A minibinder for an AAA-type ATPase core domain

The binder covered an exposed strand edge on the target and parts of the helices around it. The target was an ATPase AAA-type core domain-containing protein from the Bacteroidota/Chlorobiota group, and the binder was a 72-residue miniprotein. All structures and binding effects here were computed, and none were measured.

Target sequence: MTPSPSSPDGTGSGVVSPPSVPYGTGAFQQRLDELLDDGRTGDGVRVLFYGGPQEKRQEALGTLARYENGNVHQFRVPSLLNEYRMQTQNSLRKAFDHAAEERALLYFDEIGSLVAHDHADASEDSAQTAAPTATEYFSDRVDAYPEVVVLGLARPQSLDWAAGMVDLVVRFE

Starting binder: YLSIVAEAKGKPPLRISFNEDLAKAPEFYIPIKADDEDADEFFESVRASLAEQGIEVERDDSHGVLMVRVIN

The binder's second strand ran alongside target residues G70 to Q74, while its third strand and nearby loops met the target helix carrying E55 and E59. Each design made swaps in the parent sequence, meaning the best binder up to that point.

1. The first design swapped F to L at position 18, where the second-strand phenylalanine only grazed the target's Q74. Against the parent sequence, it likely won on binding. Leucine settled against Q74, perhaps because a compact, branched side chain fitted there better than a ring. The swap was kept.

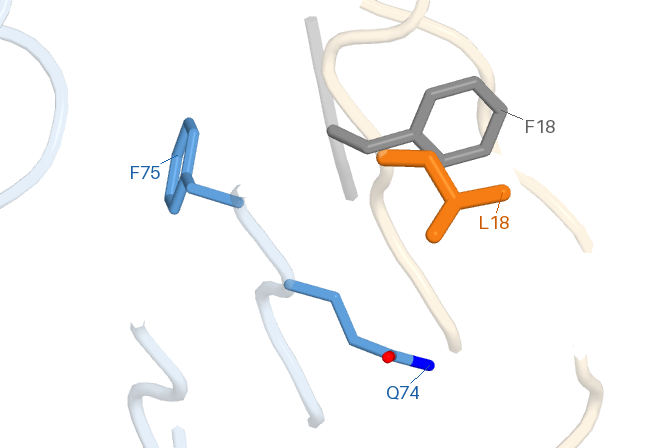
F to L at position 18 beside target Q74 and F75, with the old side chain gray, the new one orange and target residues blue. Dashes in these pictures mark polar contacts in a single prediction; a bond that most other predictions lack is treated as absent in the text.

2. Next came Y to F at position 1, whose tyrosine lay against the target's F75 and H98. There was reason to expect weaker binding. Phenylalanine kept those neighbors and also touched K94 and A95, while binder V65 lost target Q58. The missing hydroxyl may have mattered, since the starting tyrosine had hydrogen-bonded to the target's A95 backbone. Tyrosine stayed.

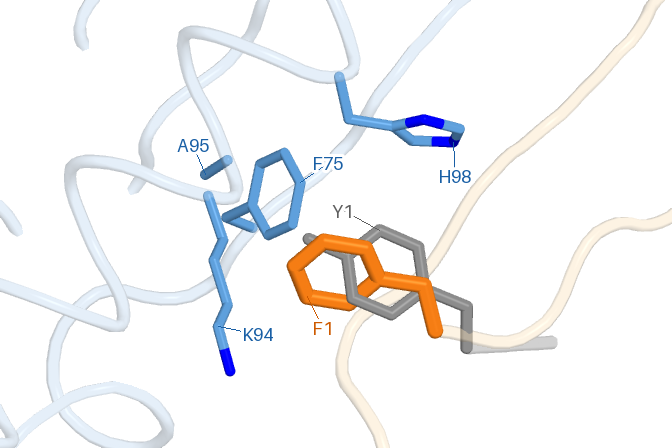
Y to F at position 1, with target F75, K94, A95 and H98.

3. This design swapped N to D at position 19, a loop residue resting on the target's F75. Its predicted grip was tighter than before. Aspartate still touched F75, paired its backbone with Q74 and hydrogen-bonded to the R76 backbone. Binder D21 reached target S79, and binder L22 reached Q74 and F75. Better seating of this loop apparently outweighed losing binder E20's salt bridge to R76 and binder Y29's hydrogen bond to E55. The swap was kept.

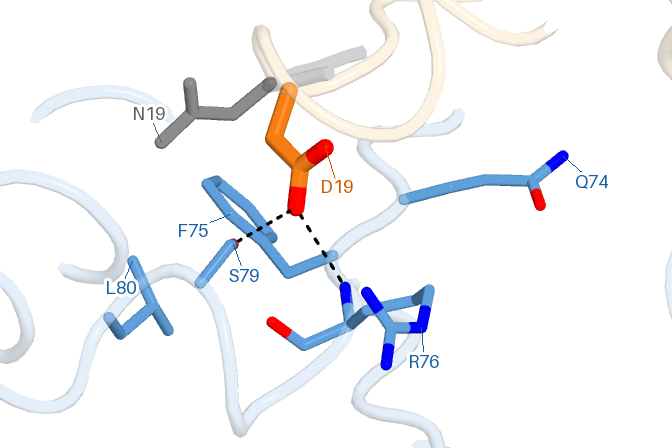
N to D at position 19, with target Q74, F75, R76 and S79.

4. The swap P to L at position 31 replaced a loop proline that sat against the target's G62. It likely lost on binding by a wide margin. No reliable bound arrangement emerged, so new contacts could not be read. Proline's compact, rigid ring may have shaped the loop to fit the helix. The swap was dropped.

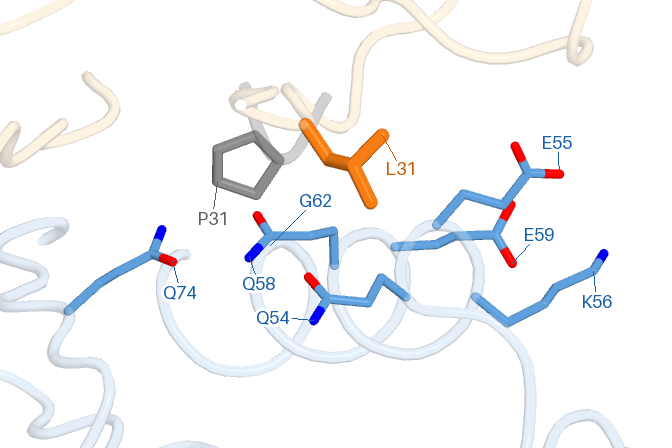
P to L at position 31, laid onto the earlier pose, near target Q58, E59 and G62.

5. Two swaps came together, R to E at position 15 and S to A at position 17. Binder R15 paired its backbone with the target's G70 and V72 and touched N71; binder S17 paired with V72 and Q74 and touched H73. There was reason to expect much weaker binding. The backbone bonds and the H73 contact survived, but the N71 contact vanished. Reversing a charge toward an acidic target could have hurt, though neither swap was isolated. Both were dropped.

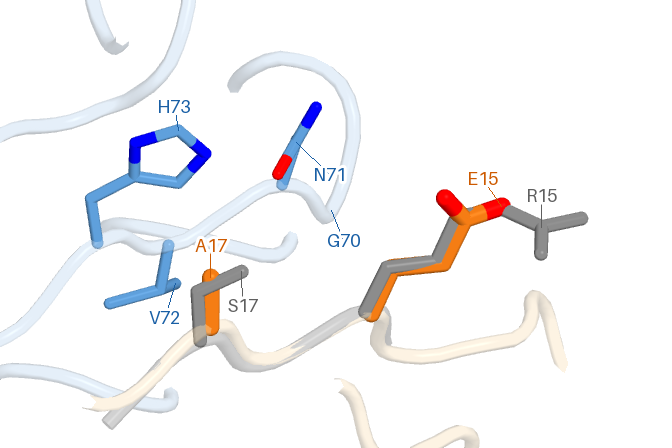
R to E at position 15 and S to A at position 17, with target G70, N71, V72 and H73.

6. Here the swap was D to E at position 19, where aspartate bonded to the target's Q74 and R76 backbones and touched F75. The modelled grip was looser than before. Glutamate only brushed Q74, R76 and S79. Binder L18 and L22 lost Q74 and binder D21 lost S79, although binder Y29 regained its bond to E55. The charge was unchanged, so the extra length probably unseated the loop. Aspartate stayed.

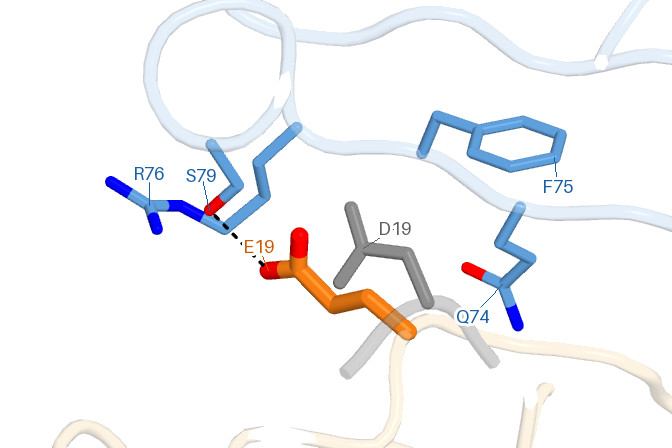
D to E at position 19, with target Q74, F75, R76 and S79.

7. This design swapped L to Y at position 18, where leucine leaned on the target's Q74. Against the parent sequence, it likely lost heavily on binding. Tyrosine still touched Q74, but binder L22 lost F75, binder H63 lost a hydrogen bond to E55, and binder K11 came near the target's like-charged R66. As with phenylalanine, a ring seemed to fit poorly here. Leucine stayed.

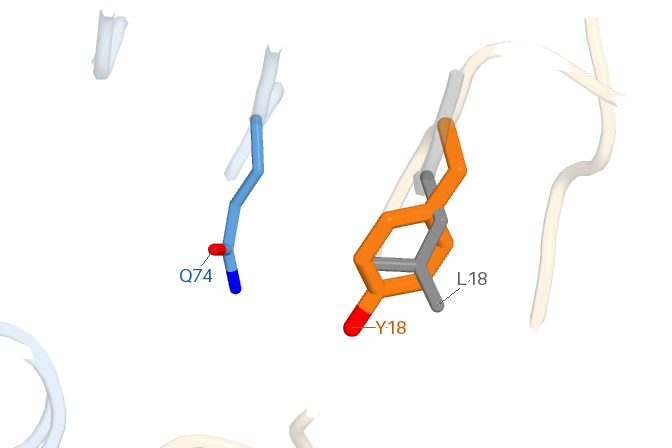
L to Y at position 18, with target Q74.

8. The swap D to G at position 19 removed the side chain of a residue contacting the target's Q74, F75 and R76. There was reason to expect binding neither stronger nor weaker. Glycine kept only the backbone pairing with Q74. Since asparagine and glutamate both lacked that pairing and fared worse, backbone geometry probably mattered more than charge. The parent sequence was unchanged.

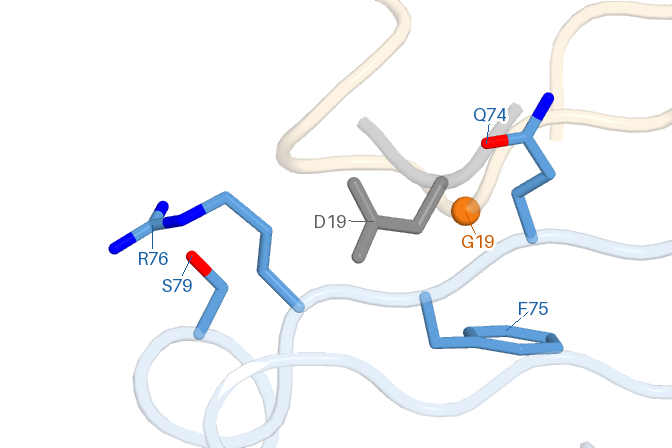
D to G at position 19, with target Q74, F75, R76 and S79.

9. Next was S to L at position 17, where serine paired its backbone with the target's V72 and Q74 and touched H73. The predicted grip was tighter than before. Leucine had the same partners, so the contacts alone did not explain the gain. Its larger nonpolar side chain may have covered the H73 ring more fully. The swap was kept.

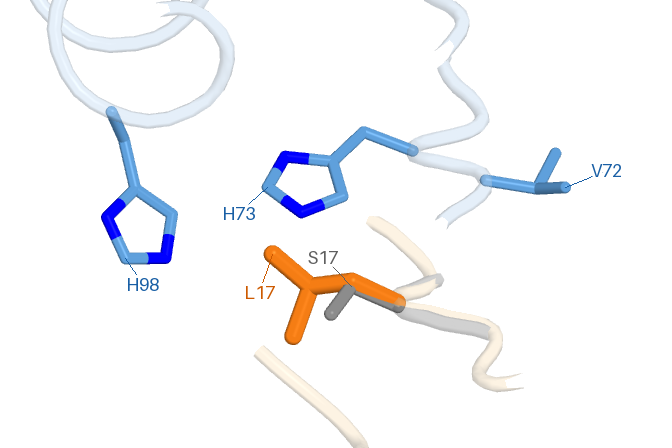
S to L at position 17, with target V72, H73 and H98.

10. This design swapped L to Q at position 14, a strand residue lying against the target's G70. It likely lost on binding by a large margin. Glutamine still touched G70, but the binder shifted. Its R15 traded backbone pairing with G70 for a bond to N71, its K33 moved from E59 to R66, and its D21 replaced D19 in bonding to S79. A nonpolar side chain probably helped anchor this end of the strand. Leucine stayed.

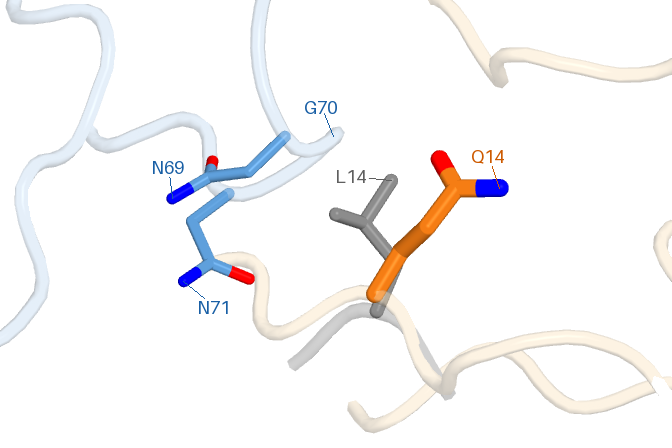
L to Q at position 14, with the old binder laid onto the new pose, near target N69, G70 and N71.

11. The swap P to Q at position 31 replaced the proline, which now rested on the target's L61. There was reason to expect far weaker binding. The variant could not be placed on the target with any certainty. A flexible polar side chain seemingly replaced the ring no better than leucine had. Proline stayed.

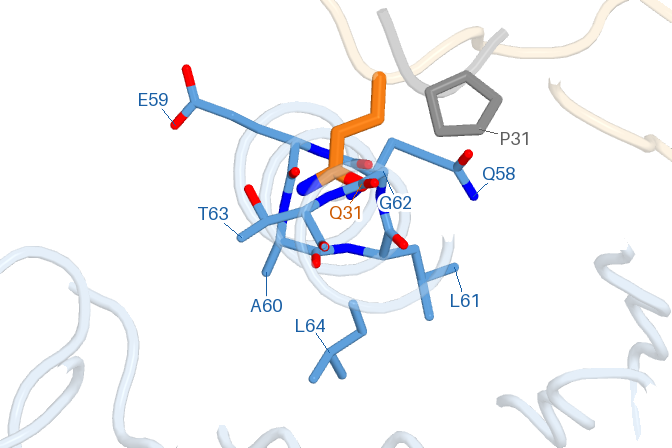
P to Q at position 31, laid onto the earlier pose, near target Q58, L61 and G62.

12. The same proline, against the target's L61, was changed by swapping P to Y at position 31. The predicted grip was much looser than before, again without a dependable bound structure. Aliphatic, polar and aromatic replacements had all fared badly, suggesting a need for proline's small size, its backbone constraint, or both. The swap was dropped.

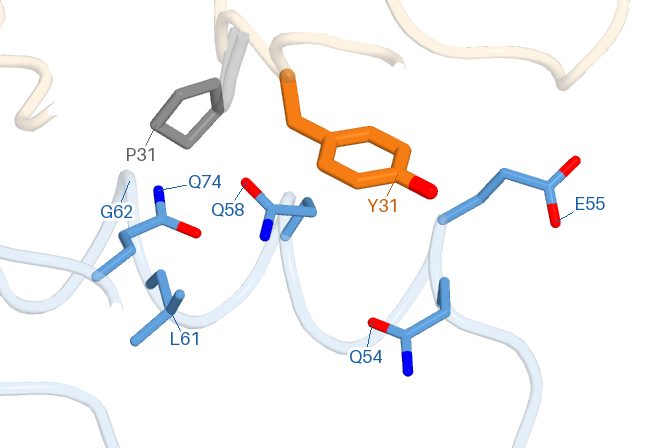
P to Y at position 31, laid onto the earlier pose, near target Q58, L61 and G62.

13. This design combined L to I at position 22 with H to G at position 63. The helix leucine touched the target's Q74, F75 and R76, and the loop histidine lay against E55 and hydrogen-bonded to it. Against the parent sequence, the pair likely won on binding. Isoleucine kept leucine's partners, glycine only skimmed E55, and binder Y29 regained its hydrogen bond to E55. Removing histidine may have freed that glutamate, but neither swap could be credited alone. Both were kept.

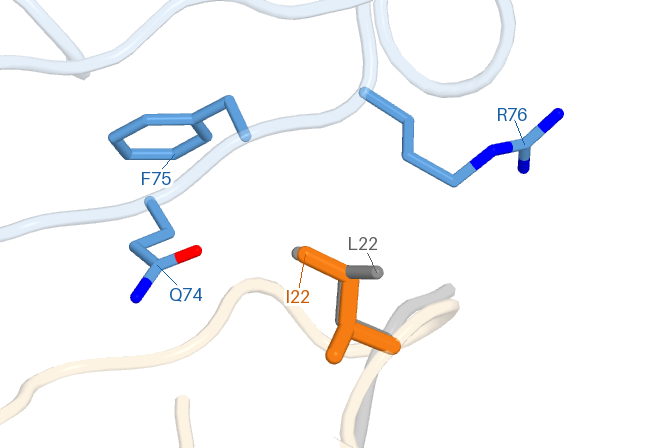
L to I at position 22, with target Q74, F75 and R76.

14. The swap Y to R at position 1 replaced the ring lying on the target's F75 and H98. There was reason to expect much weaker binding. Arginine found no lasting partner. Binder D19 also lost its bond to R76, binder D21 lost S79, and binder I22 lost Q74. The aromatic ring probably steadied this whole end of the interface. Tyrosine stayed.

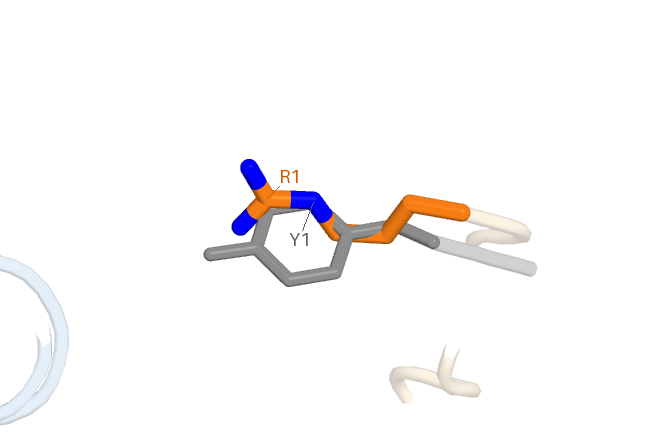
Y to R at position 1, with the old binder laid onto the new pose and no target residue near enough to draw.

15. This design paired L to M at position 18 with I to V at position 32. Leucine rested on the target's Q74, and the loop isoleucine just reached its R66. The modelled grip was far looser than before. Methionine only grazed Q74, valine made no consistent contact, and binder I22 lost F75. Either methionine's flexibility or valine's shorter reach could have been responsible. Both swaps were dropped.

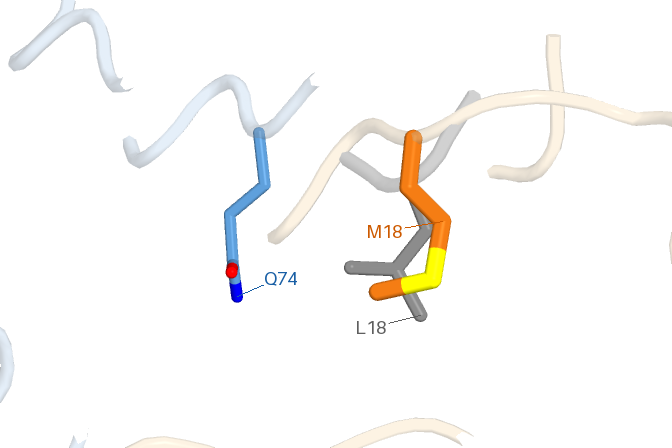
L to M at position 18, with target Q74.

16. Next came R to Q at position 15, where arginine paired its backbone with the target's G70 and V72 and touched N71. It likely lost heavily on binding. Like glutamate earlier, glutamine kept the backbone bonds but lost N71. Even a neutral replacement was costly, pointing to arginine's reach or positive charge. Arginine stayed.

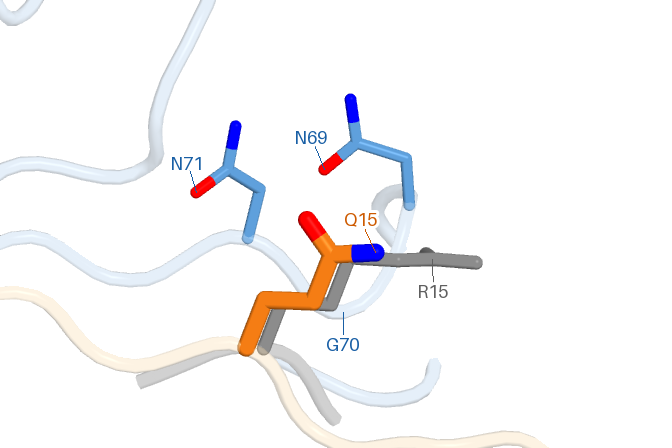
R to Q at position 15, with target N69, G70 and N71.

17. This design swapped I to Y at position 16, a strand residue resting on the target's V72. There was reason to expect far weaker binding. Tyrosine kept V72 and added contact and a hydrogen bond with Q74, but binder Y1 lost H98 and binder V65 lost E55. The bulky ring probably disturbed the fit on either side. Isoleucine stayed.

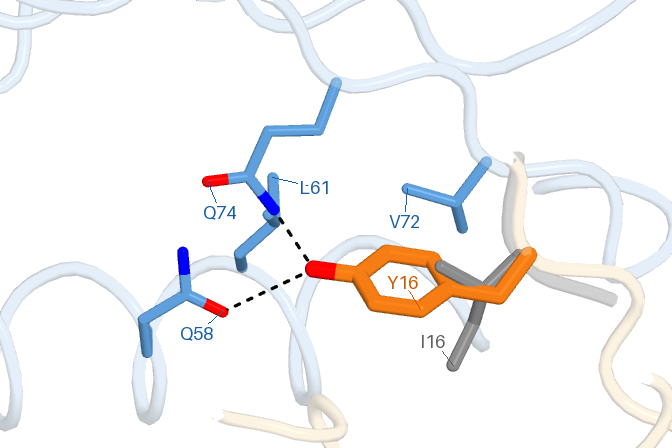
I to Y at position 16, with target Q58, L61, V72 and Q74.

The best binder was design 13, which carried S to L at position 17, F to L at 18, N to D at 19, L to I at 22 and H to G at 63. It was predicted to bind far better than the starting binder, with a confidently modelled interface.

Final binder: YLSIVAEAKGKPPLRILLDEDIAKAPEFYIPIKADDEDADEFFESVRASLAEQGIEVERDDSGGVLMVRVIN

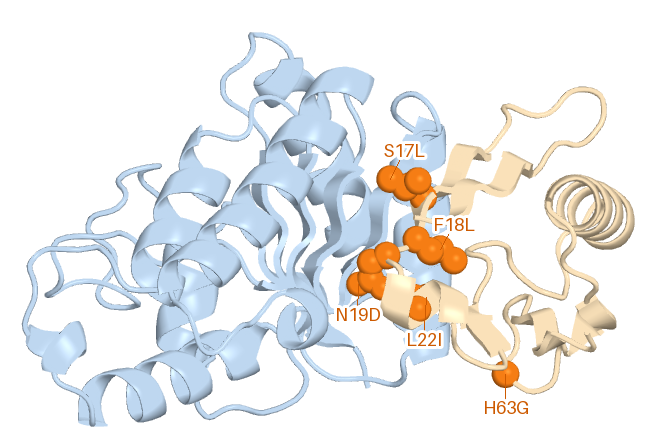
The final complex, with the target pale blue, the binder pale orange and side chains that differ from the start as orange spheres.

The predictions favored a binder strand paired backbone to backbone with the target's G70, V72 and Q74. Along it, they favored leucine at position 14 against G70, arginine at 15 against N71, isoleucine at 16 against V72, and leucines at 17 and 18 against H73 and Q74. Binder position 19 did best with aspartate or glycine, which preserved the pairing with Q74. On the flanks, they favored tyrosine at binder position 1 against F75 and H98, and proline at 31 against L61 and G62. Isoleucine at 22 and glycine at 63 were supported only as a pair, while binder Y29, K33 and V65 met the target's acidic helix but were never varied.

The changes to avoid, by these predictions, were rings at binder positions 16 and 18, a polar residue at 14, a longer acid at 19, and loss of the binder's Y1, R15 or P31.